The target was ribosomal silencing factor RsfS: MQGKALQEFVIDKIDDLKGQDIVTIDVQGKSSITDFMIICTGTSTRHVTSIAEHVEQESRAAGLMPLGIEGKSAADWVVVDLGDVIVHVMQEESRQLYELEKLWG

The starting nanobody, numbered sequentially along its chain: EVQLVESGGGVVQPGGSLRLSCAASGFLSPFDYLSWVRQAPGKGPEWVSRILVSGSGPYYADSVKGRFTISRDNSKNTLYLQMNSLRPEDTALYYCARWSPADQGLDSSSQGTLVTVSS

Predicted starting complex, target first:
């Protein structure tokens, strides 16, 4: 599962747990390490963790082994690395602080 | 600003091994990626491997999978690429790079370290 299909899969899994303000950024012309960033907002540390773990678990169940996950202990920003897509699940405060959409959009 | 300086290149015979090092200076976020990129003569850059600064998520190009190992020593702020079972097609200039989701820059080493695999 690659490209647009992987993006749609990830968005669907974020939506399953009501992740907010989902944005996809095409970074193929700007980065060699991934094709797309997907950013969404969770309303609490628990919500952020739940979204990230759901993406991780469902990706594994679909046969795409996640390469890594980072940030779960603090859970204000969790990264799920799926290779061609890197998912950023963030609390609103962290999302506003780092402004990834502005930087990469 | 993060500076990256690579070393460890040389001439080896096919089947040989080398370990490349990349010393980083400056602050690296645990959400940053460090990577190895290579460029063979007359070709464009080819991504080889990447890893999260934390040491999680090593990922490899198919052409090197099973032969190369990326790793990181956080106490020395150093990235490694262990290259085993080297082949002539691995001949290239190797350099390391940092990618951060928190800034737009791709920082890379300026020189690279040359690996030549020939008998």
């Amino acid at each position: 599962m690659q490209g647009k299909a992987l993006q749609e899969f990830v968005i669907d899994k974020i939506d399953d747990l009501k992740g907010q303000d989902i944005v996809t950024i095409d970074v193929q012309g700007k980065s060699s390490i991934t094709d797309f960033m997907i950013i969404c907002t969770g309303t609490s540390t628990r919500h952020v963790t739940s979204i990230a773990e759901h993406v991780e678990q469902e990706s594994r169940a679909a046969g795409l082994m996640p390469l890594g996950i980072e940030g779960k202990s603090a859970a204000d920003w969790v990264v799920v690395d799926l290779g061609d897509v890197i998912v950023h699940v963030m609390q609103e405060e962290s999302r506003q602080l780092y402004e990834l959409e502005k930087l990469w959009g | 600003e993060v500076q990256l300086v690579e070393s460890g290149g040389g001439v080896v015979q096919p089947g040989g091994s080398l370990r490349l090092s990349c010393a980083a200076s400056g602050f690296l976020s645990p959400f940053d990626y460090l990577s190895w990129v290579r460029q063979a003569p007359g070709k464009g850059p080819e991504w080889v491997s990447r890893i999260l600064v934390s040491g999680s998520g090593p990922y490899y190009a198919d052409s090197v999978k099973g032969r190369f190992t990326i790793s990181r020593d956080n106490s020395k702020n150093t990235l490694y690429l262990q290259m085993n079972s080297l082949r002539p097609e691995d001949t290239a200039l190797y350099y390391c790079a940092r990618w951060s989701p928190a800034d737009q820059g791709l920082d890379s080493s300026s020189q690279g370290t040359l690996v030549t695999v020939s008998s």

None of these binders was made or assayed; all structures and binding effects are predictions.

## Mutant 1: Arg50 and Ala102

The binder with glutamate in place of Arg50 and threonine in place of Ala102 was predicted to bind far less tightly than the starting template. Arg50 had formed a salt bridge with target Asp81 and hydrogen bonds to the backbone of target Ile33 and Gly83, while Ala102 lay against target Tyr98. The mutant could not be placed reliably. A carboxylate facing Asp81 was the likely trouble, though neither replacement was tried alone.

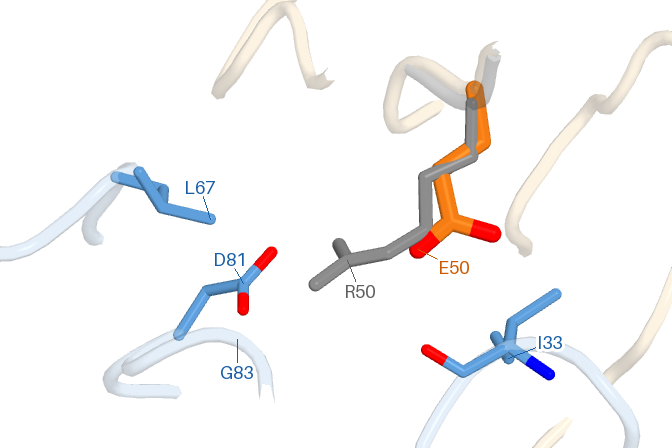
Glutamate (orange) in place of Arg50 (gray), with target Ile33, Leu67, Asp81 and Gly83 in blue. Here and below, any dashes link polar atoms that lie close in one sampled model; the text follows the consensus of the predictions, so the two can differ.

## Mutant 2: Tyr59 and Gln104

With valine in place of Tyr59 and leucine in place of Gln104, the binder was expected to underperform the template. Tyr59 had rested on target Leu67 and Gly83, and Gln104 on target Leu103 and Trp104, with a hydrogen bond to the Leu103 backbone. No dependable pose emerged, but valine's shorter reach or leucine's lack of an amide could have been responsible.

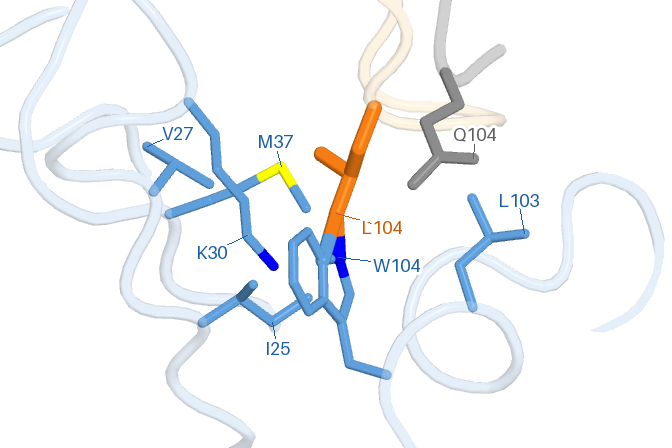
Leucine in place of Gln104, with target residues including Leu103 and Trp104.

## Mutant 3: Gly57 and Asp103

Serine in place of Gly57 and threonine in place of Asp103 left predicted binding about the same. Like glycine, Ser57 hydrogen-bonded to the backbone of target Leu67, and it added packing against that residue and target Asp81. Binder residue 103 stayed at the fringe, while neighbouring Gln104 lost its hydrogen bond. Gain and loss may have cancelled, and the template was kept.

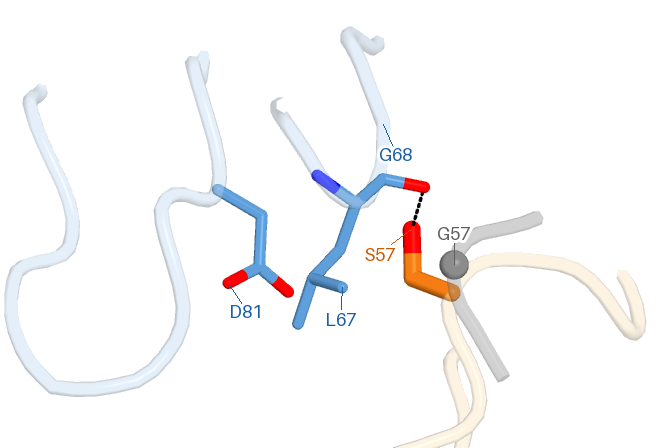
Serine in place of Gly57, with target Leu67, Gly68 and Asp81.

## Mutant 4: Tyr59 and Trp99

Alanine in place of Tyr59 and arginine in place of Trp99 were expected to weaken binding. Trp99 had packed against target Ser31, Ile33 and Trp104, hydrogen-bonding to the serine. The mutant's placement was uncertain, but removing two aromatic surfaces and bringing a charge to a largely nonpolar patch plausibly cost it.

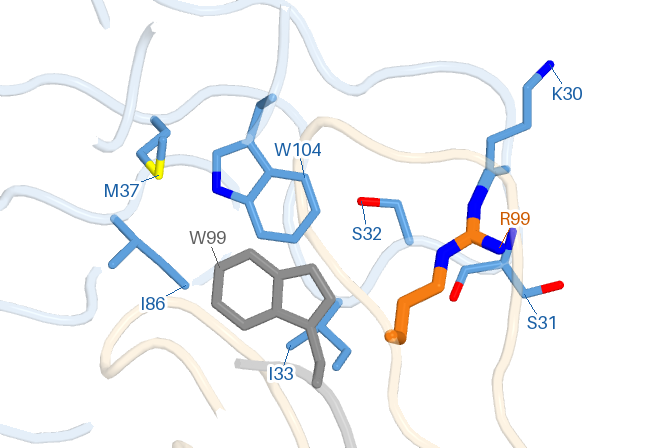
Arginine in place of Trp99, with target residues including Ser31, Ile33 and Trp104.

## Mutant 5: Ser54

The variant with alanine in place of Ser54 was computed to bind about as tightly as the template, which was retained. Serine's hydrogen bond to target Glu70 gave way to simple packing. That bond apparently contributed little, as often happens where water competes for the same groups.

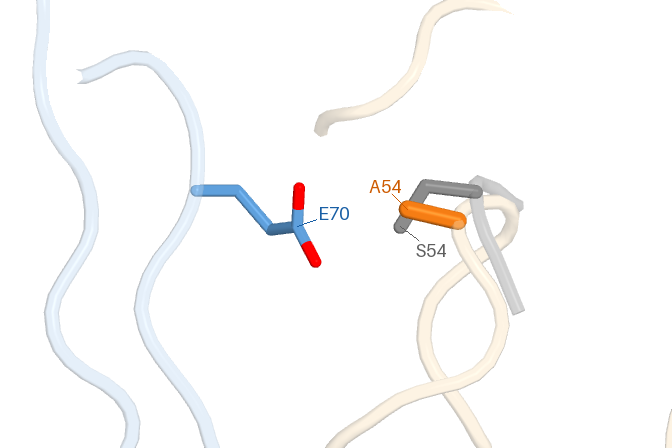
Alanine in place of Ser54, with target Glu70.

## Mutant 6: Gly57 and Asp103

With isoleucine in place of Gly57 and serine in place of Asp103, the binder was predicted to outbind the template by a wide margin. Glycine's backbone hydrogen bond was exchanged for packing against target Leu67, Gly68 and Asp81, while Ser103 only grazed target Lys102.

The binder also shifted. Its Ser29, Ala102 and Gln104 picked up target Tyr98, Lys102 and Ile25, respectively, while its Ser54 and Trp99 lost their hydrogen bonds and Tyr33 stopped packing against target Asp81. Nonpolar burial by isoleucine was an attractive explanation, but removing the aspartate's charge may also have mattered. This mutant became the template.

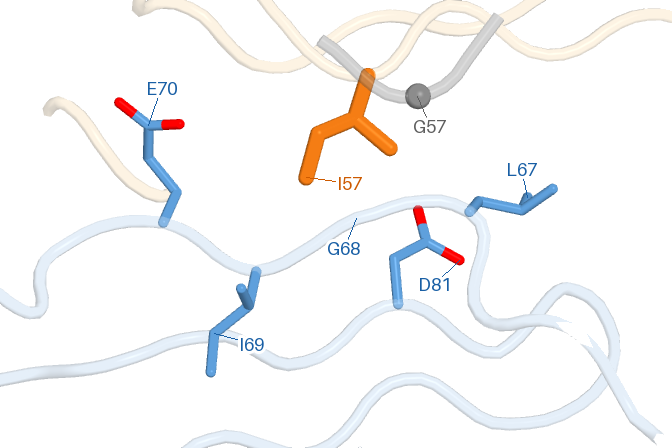
Isoleucine in place of Gly57, with target Leu67 through Glu70 and Asp81.

## Mutant 7: Phe31 and Arg50

Tyrosine in place of both Phe31 and Arg50 made for a much weaker predicted binder, with no trustworthy pose. Phe31 had sat against target Glu70, Gly71, Trp77 and Val79, and tyrosine preserved its ring. Suspicion therefore fell on binder position 50, where tyrosine, like glutamate earlier, could not supply the salt bridge to target Asp81.

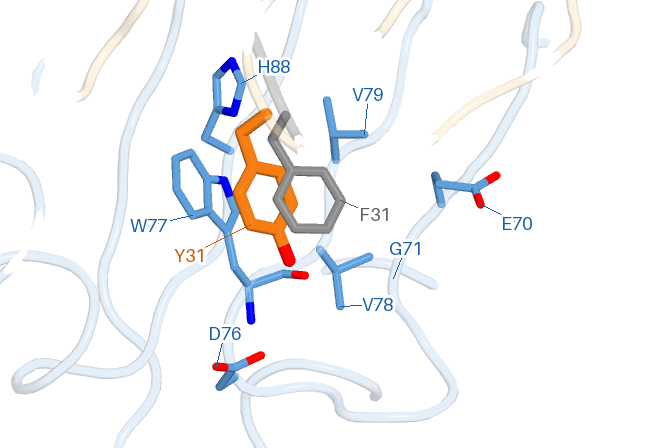
Tyrosine in place of Phe31, with target residues including Glu70, Gly71, Trp77 and Val79.

## Mutant 8: Ser103

Tryptophan in place of Ser103 was expected to weaken binding. The indole packed against target Lys102, which serine had merely brushed, so the contacts did not explain the loss. Serine stayed in the template.

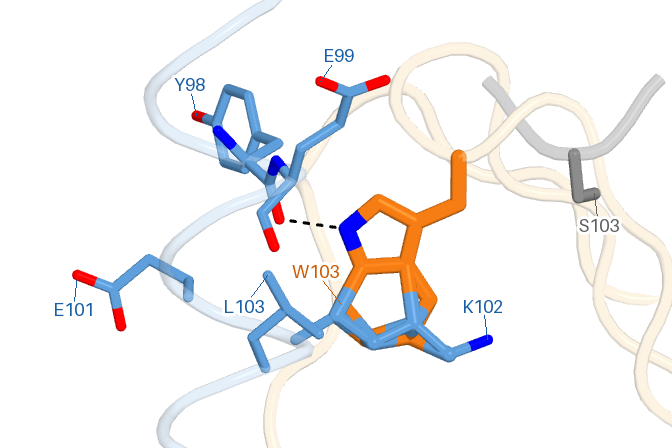
Tryptophan in place of Ser103, with target residues including Tyr98, Lys102 and Leu103.

## Mutant 9: Leu52

The variant with tyrosine in place of Leu52 was predicted to bind far less tightly than the template. Leucine had fitted against target Glu70 and Val79, both also touched by binder Phe31. The longer, rigid tyrosine probably crowded this spot, although there was no reliable pose to confirm it.

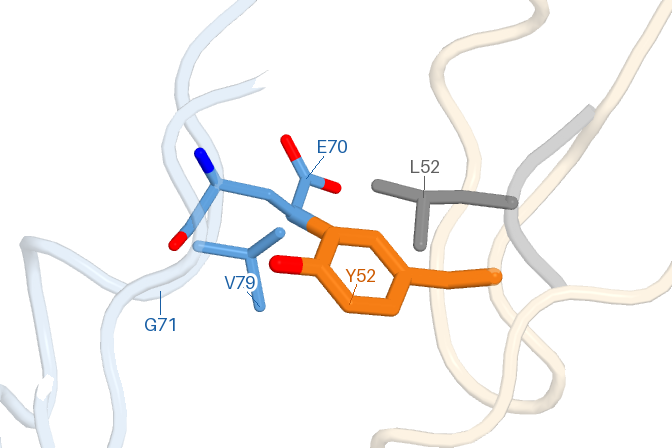
Tyrosine in place of Leu52, with target Glu70, Gly71 and Val79.

## Mutant 10: Ser56 and Ala102

With glutamate in place of both Ser56 and Ala102, the binder was computed to outbind the template. Ala102 had touched target Tyr98 and Lys102. Glu102 instead lay against target Ile25 and Ile39 and formed a salt bridge with target Arg95, albeit near the target's acidic Glu99. Glu56 gave up serine's hydrogen bond to target Glu70 and packed against it despite their like charges.

Elsewhere, binder Phe27 gained target Lys102 and Gly105, and binder Ile57 reached Glu70. The salt bridge and extra packing presumably outweighed the repulsions. Both replacements were carried forward.

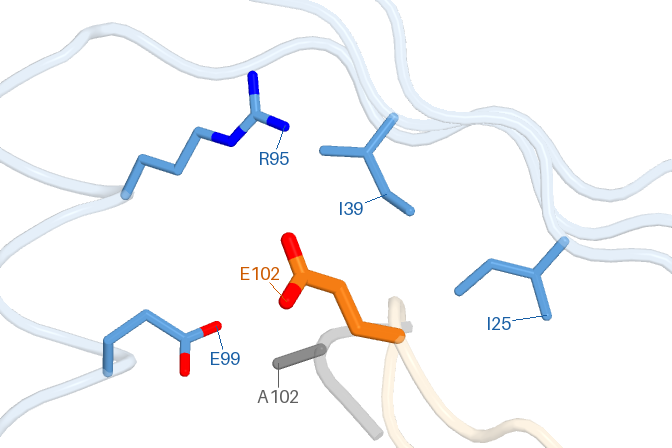
Glutamate in place of Ala102, with target Ile25, Ile39, Arg95 and Glu99.

## Mutant 11: Val53

Alanine in place of Val53 left the nanobody a stronger predicted binder. Neither side chain made lasting contact with the target, but binder Glu1 gained a backbone hydrogen bond with target Lys102, and binder Ser100 settled against target Tyr98. The effect was presumably indirect, perhaps through how the loops sat together. Ala53 joined the template.

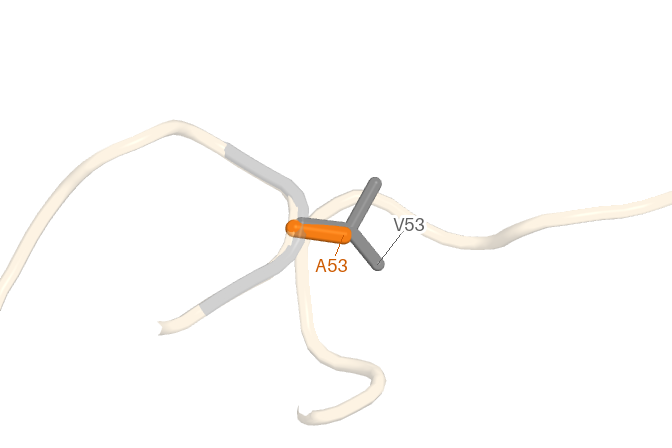
Alanine in place of Val53, with no target residue near enough to be drawn.

## Mutant 12: Phe31 and Glu56

Tyrosine in place of Phe31 and histidine in place of Glu56 were expected to leave binding much as it was. Tyr31 kept phenylalanine's contacts, supporting the suspicion that losing Arg50 had hurt mutant 7. His56 exchanged the repulsion with target Glu70 for a hydrogen bond, yet the pair brought no net benefit and was not adopted.

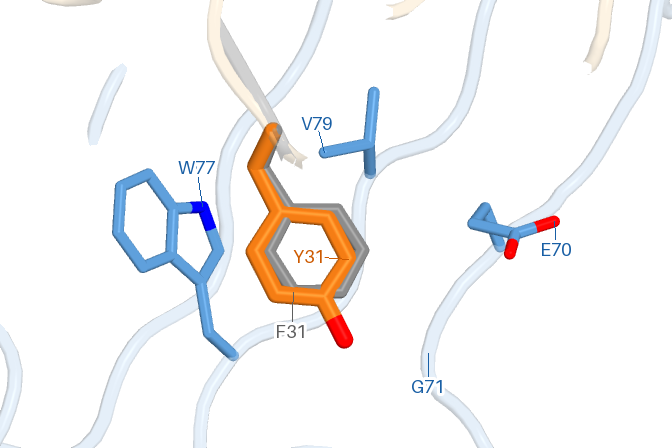
Tyrosine in place of Phe31, with target Glu70, Gly71, Trp77 and Val79.

## Mutant 13: Tyr33 and Pro101

The binder with phenylalanine in place of Tyr33 and valine in place of Pro101 was predicted to bind far less tightly than the template. Phe33 still touched target Ile33 and Ile86, but lost target Val79 and the hydrogen bond to target Asp81. Pro101 had nestled against target Trp77, His88 and Tyr98, of which valine kept only His88. The pose moved, and binder Glu1 lost its backbone hydrogen bonds. Either replacement, or both, could have been to blame.

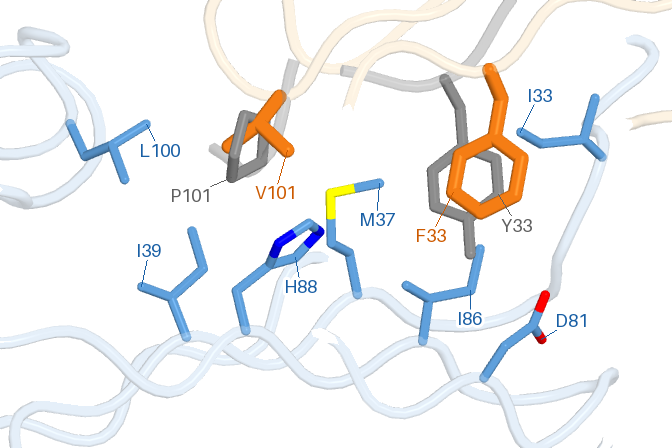
Valine in place of Pro101 and phenylalanine in place of Tyr33, with target residues including Ile33, Asp81, Ile86 and His88.

## Mutant 14: Ile57 and Glu102

With glycine in place of both Ile57 and Glu102, the binder was expected to fall far short of the template. Gly57 scarcely reached target Glu70, and Gly102 offered a backbone hydrogen bond to target Tyr98 instead of the salt bridge to target Arg95. In the altered pose, binder Tyr59 gained a hydrogen bond to Glu70, but binder Phe27 left target Tyr98 and Lys102. The new contacts apparently could not make up for the missing side chains.

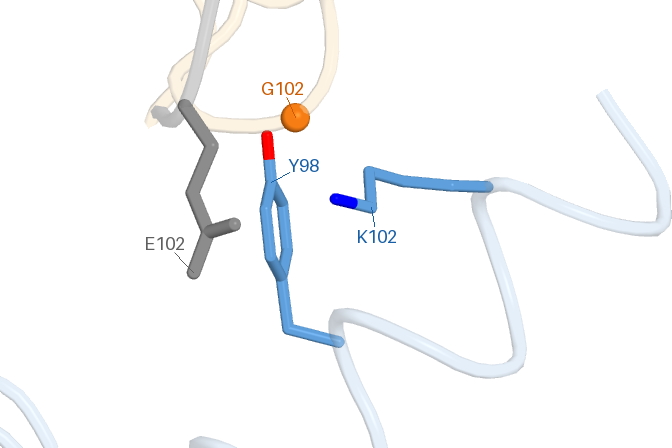
Glycine in place of Glu102, with target Tyr98 and Lys102.

## Mutant 15: Ile57 and Glu102

Threonine in place of Ile57 and leucine in place of Glu102 left predicted binding much weaker. Thr57 kept target Leu67 and Gly68 but lost Glu70 and Asp81. Leu102, unable to pair with target Arg95, lay against target Trp77 and Tyr98. The binder shifted and its Glu1 lost its backbone hydrogen bonds. Branching at 57 and bulk at 102 thus seemed insufficient, though their effects could not be separated.

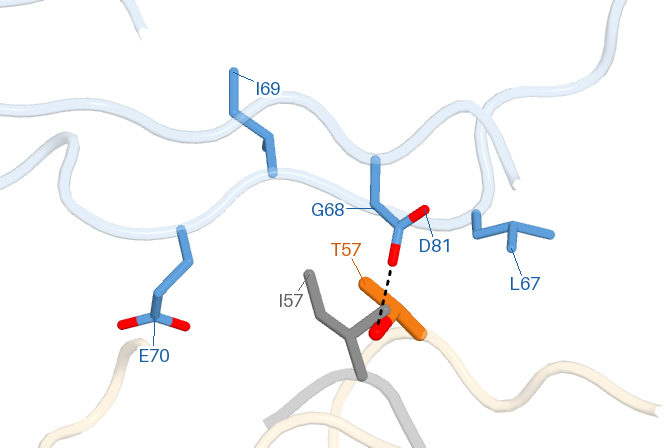
Threonine in place of Ile57, with target Leu67 through Glu70 and Asp81.

## Mutant 16: Asp32

Tyrosine in place of Asp32 was expected to weaken binding greatly. Aspartate had packed against target Tyr98 and hydrogen-bonded to it. Tyrosine instead reached target Trp77 and Glu101, hydrogen-bonding to the latter. The binder moved, losing the backbone bonds of its Glu1 and the contact of its Phe27 with Tyr98. The large ring probably found its new partners at its neighbours' expense.

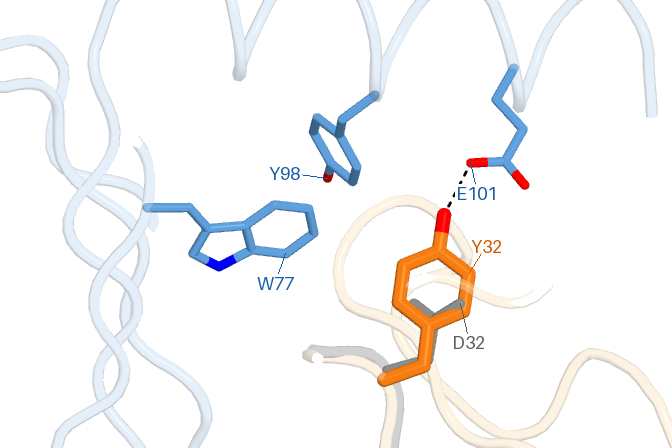
Tyrosine in place of Asp32, with target Trp77, Tyr98 and Glu101.

## The resulting design

The best design was mutant 11, carrying Ala53, Glu56, Ile57, Glu102 and Ser103. Its interface was confidently modelled, and it was predicted to bind far better than the starting nanobody.

Its sequence: EVQLVESGGGVVQPGGSLRLSCAASGFLSPFDYLSWVRQAPGKGPEWVSRILASGEIPYYADSVKGRFTISRDNSKNTLYLQMNSLRPEDTALYYCARWSPESQGLDSSSQGTLVTVSS

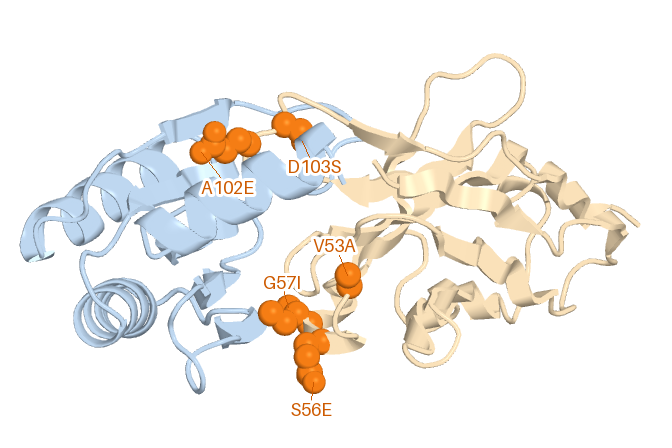
The final complex, with the target pale blue, the binder pale orange and the side chains that differ from the start as orange spheres.

## What RsfS wanted from a binder

The predictions favored complementary charges at two sites: binder Arg50 against target Asp81, supported by the hydroxyl of binder Tyr33, and binder Glu102 against target Arg95. For packing, they favored isoleucine at 57 and tyrosine at 59 by target Leu67, tryptophan at 99 over target Ile33, phenylalanine or tyrosine at 31 against target Trp77 and Val79, and proline at 101 among target Trp77, His88 and Tyr98. These preferences were inferred from paired replacements.

Single replacements in the binder spoke more directly, favoring Asp32 beside target Tyr98, Leu52 beside target Glu70, and alanine over valine at 53, away from the target. Hydrogen bonds to Glu70 from binder positions 54 and 56 seemed dispensable. The predictions argued against giving up either salt bridge, stripping the binder's aromatic contacts, or putting large rings at its positions 32, 52 and 103, even where a ring made new contacts.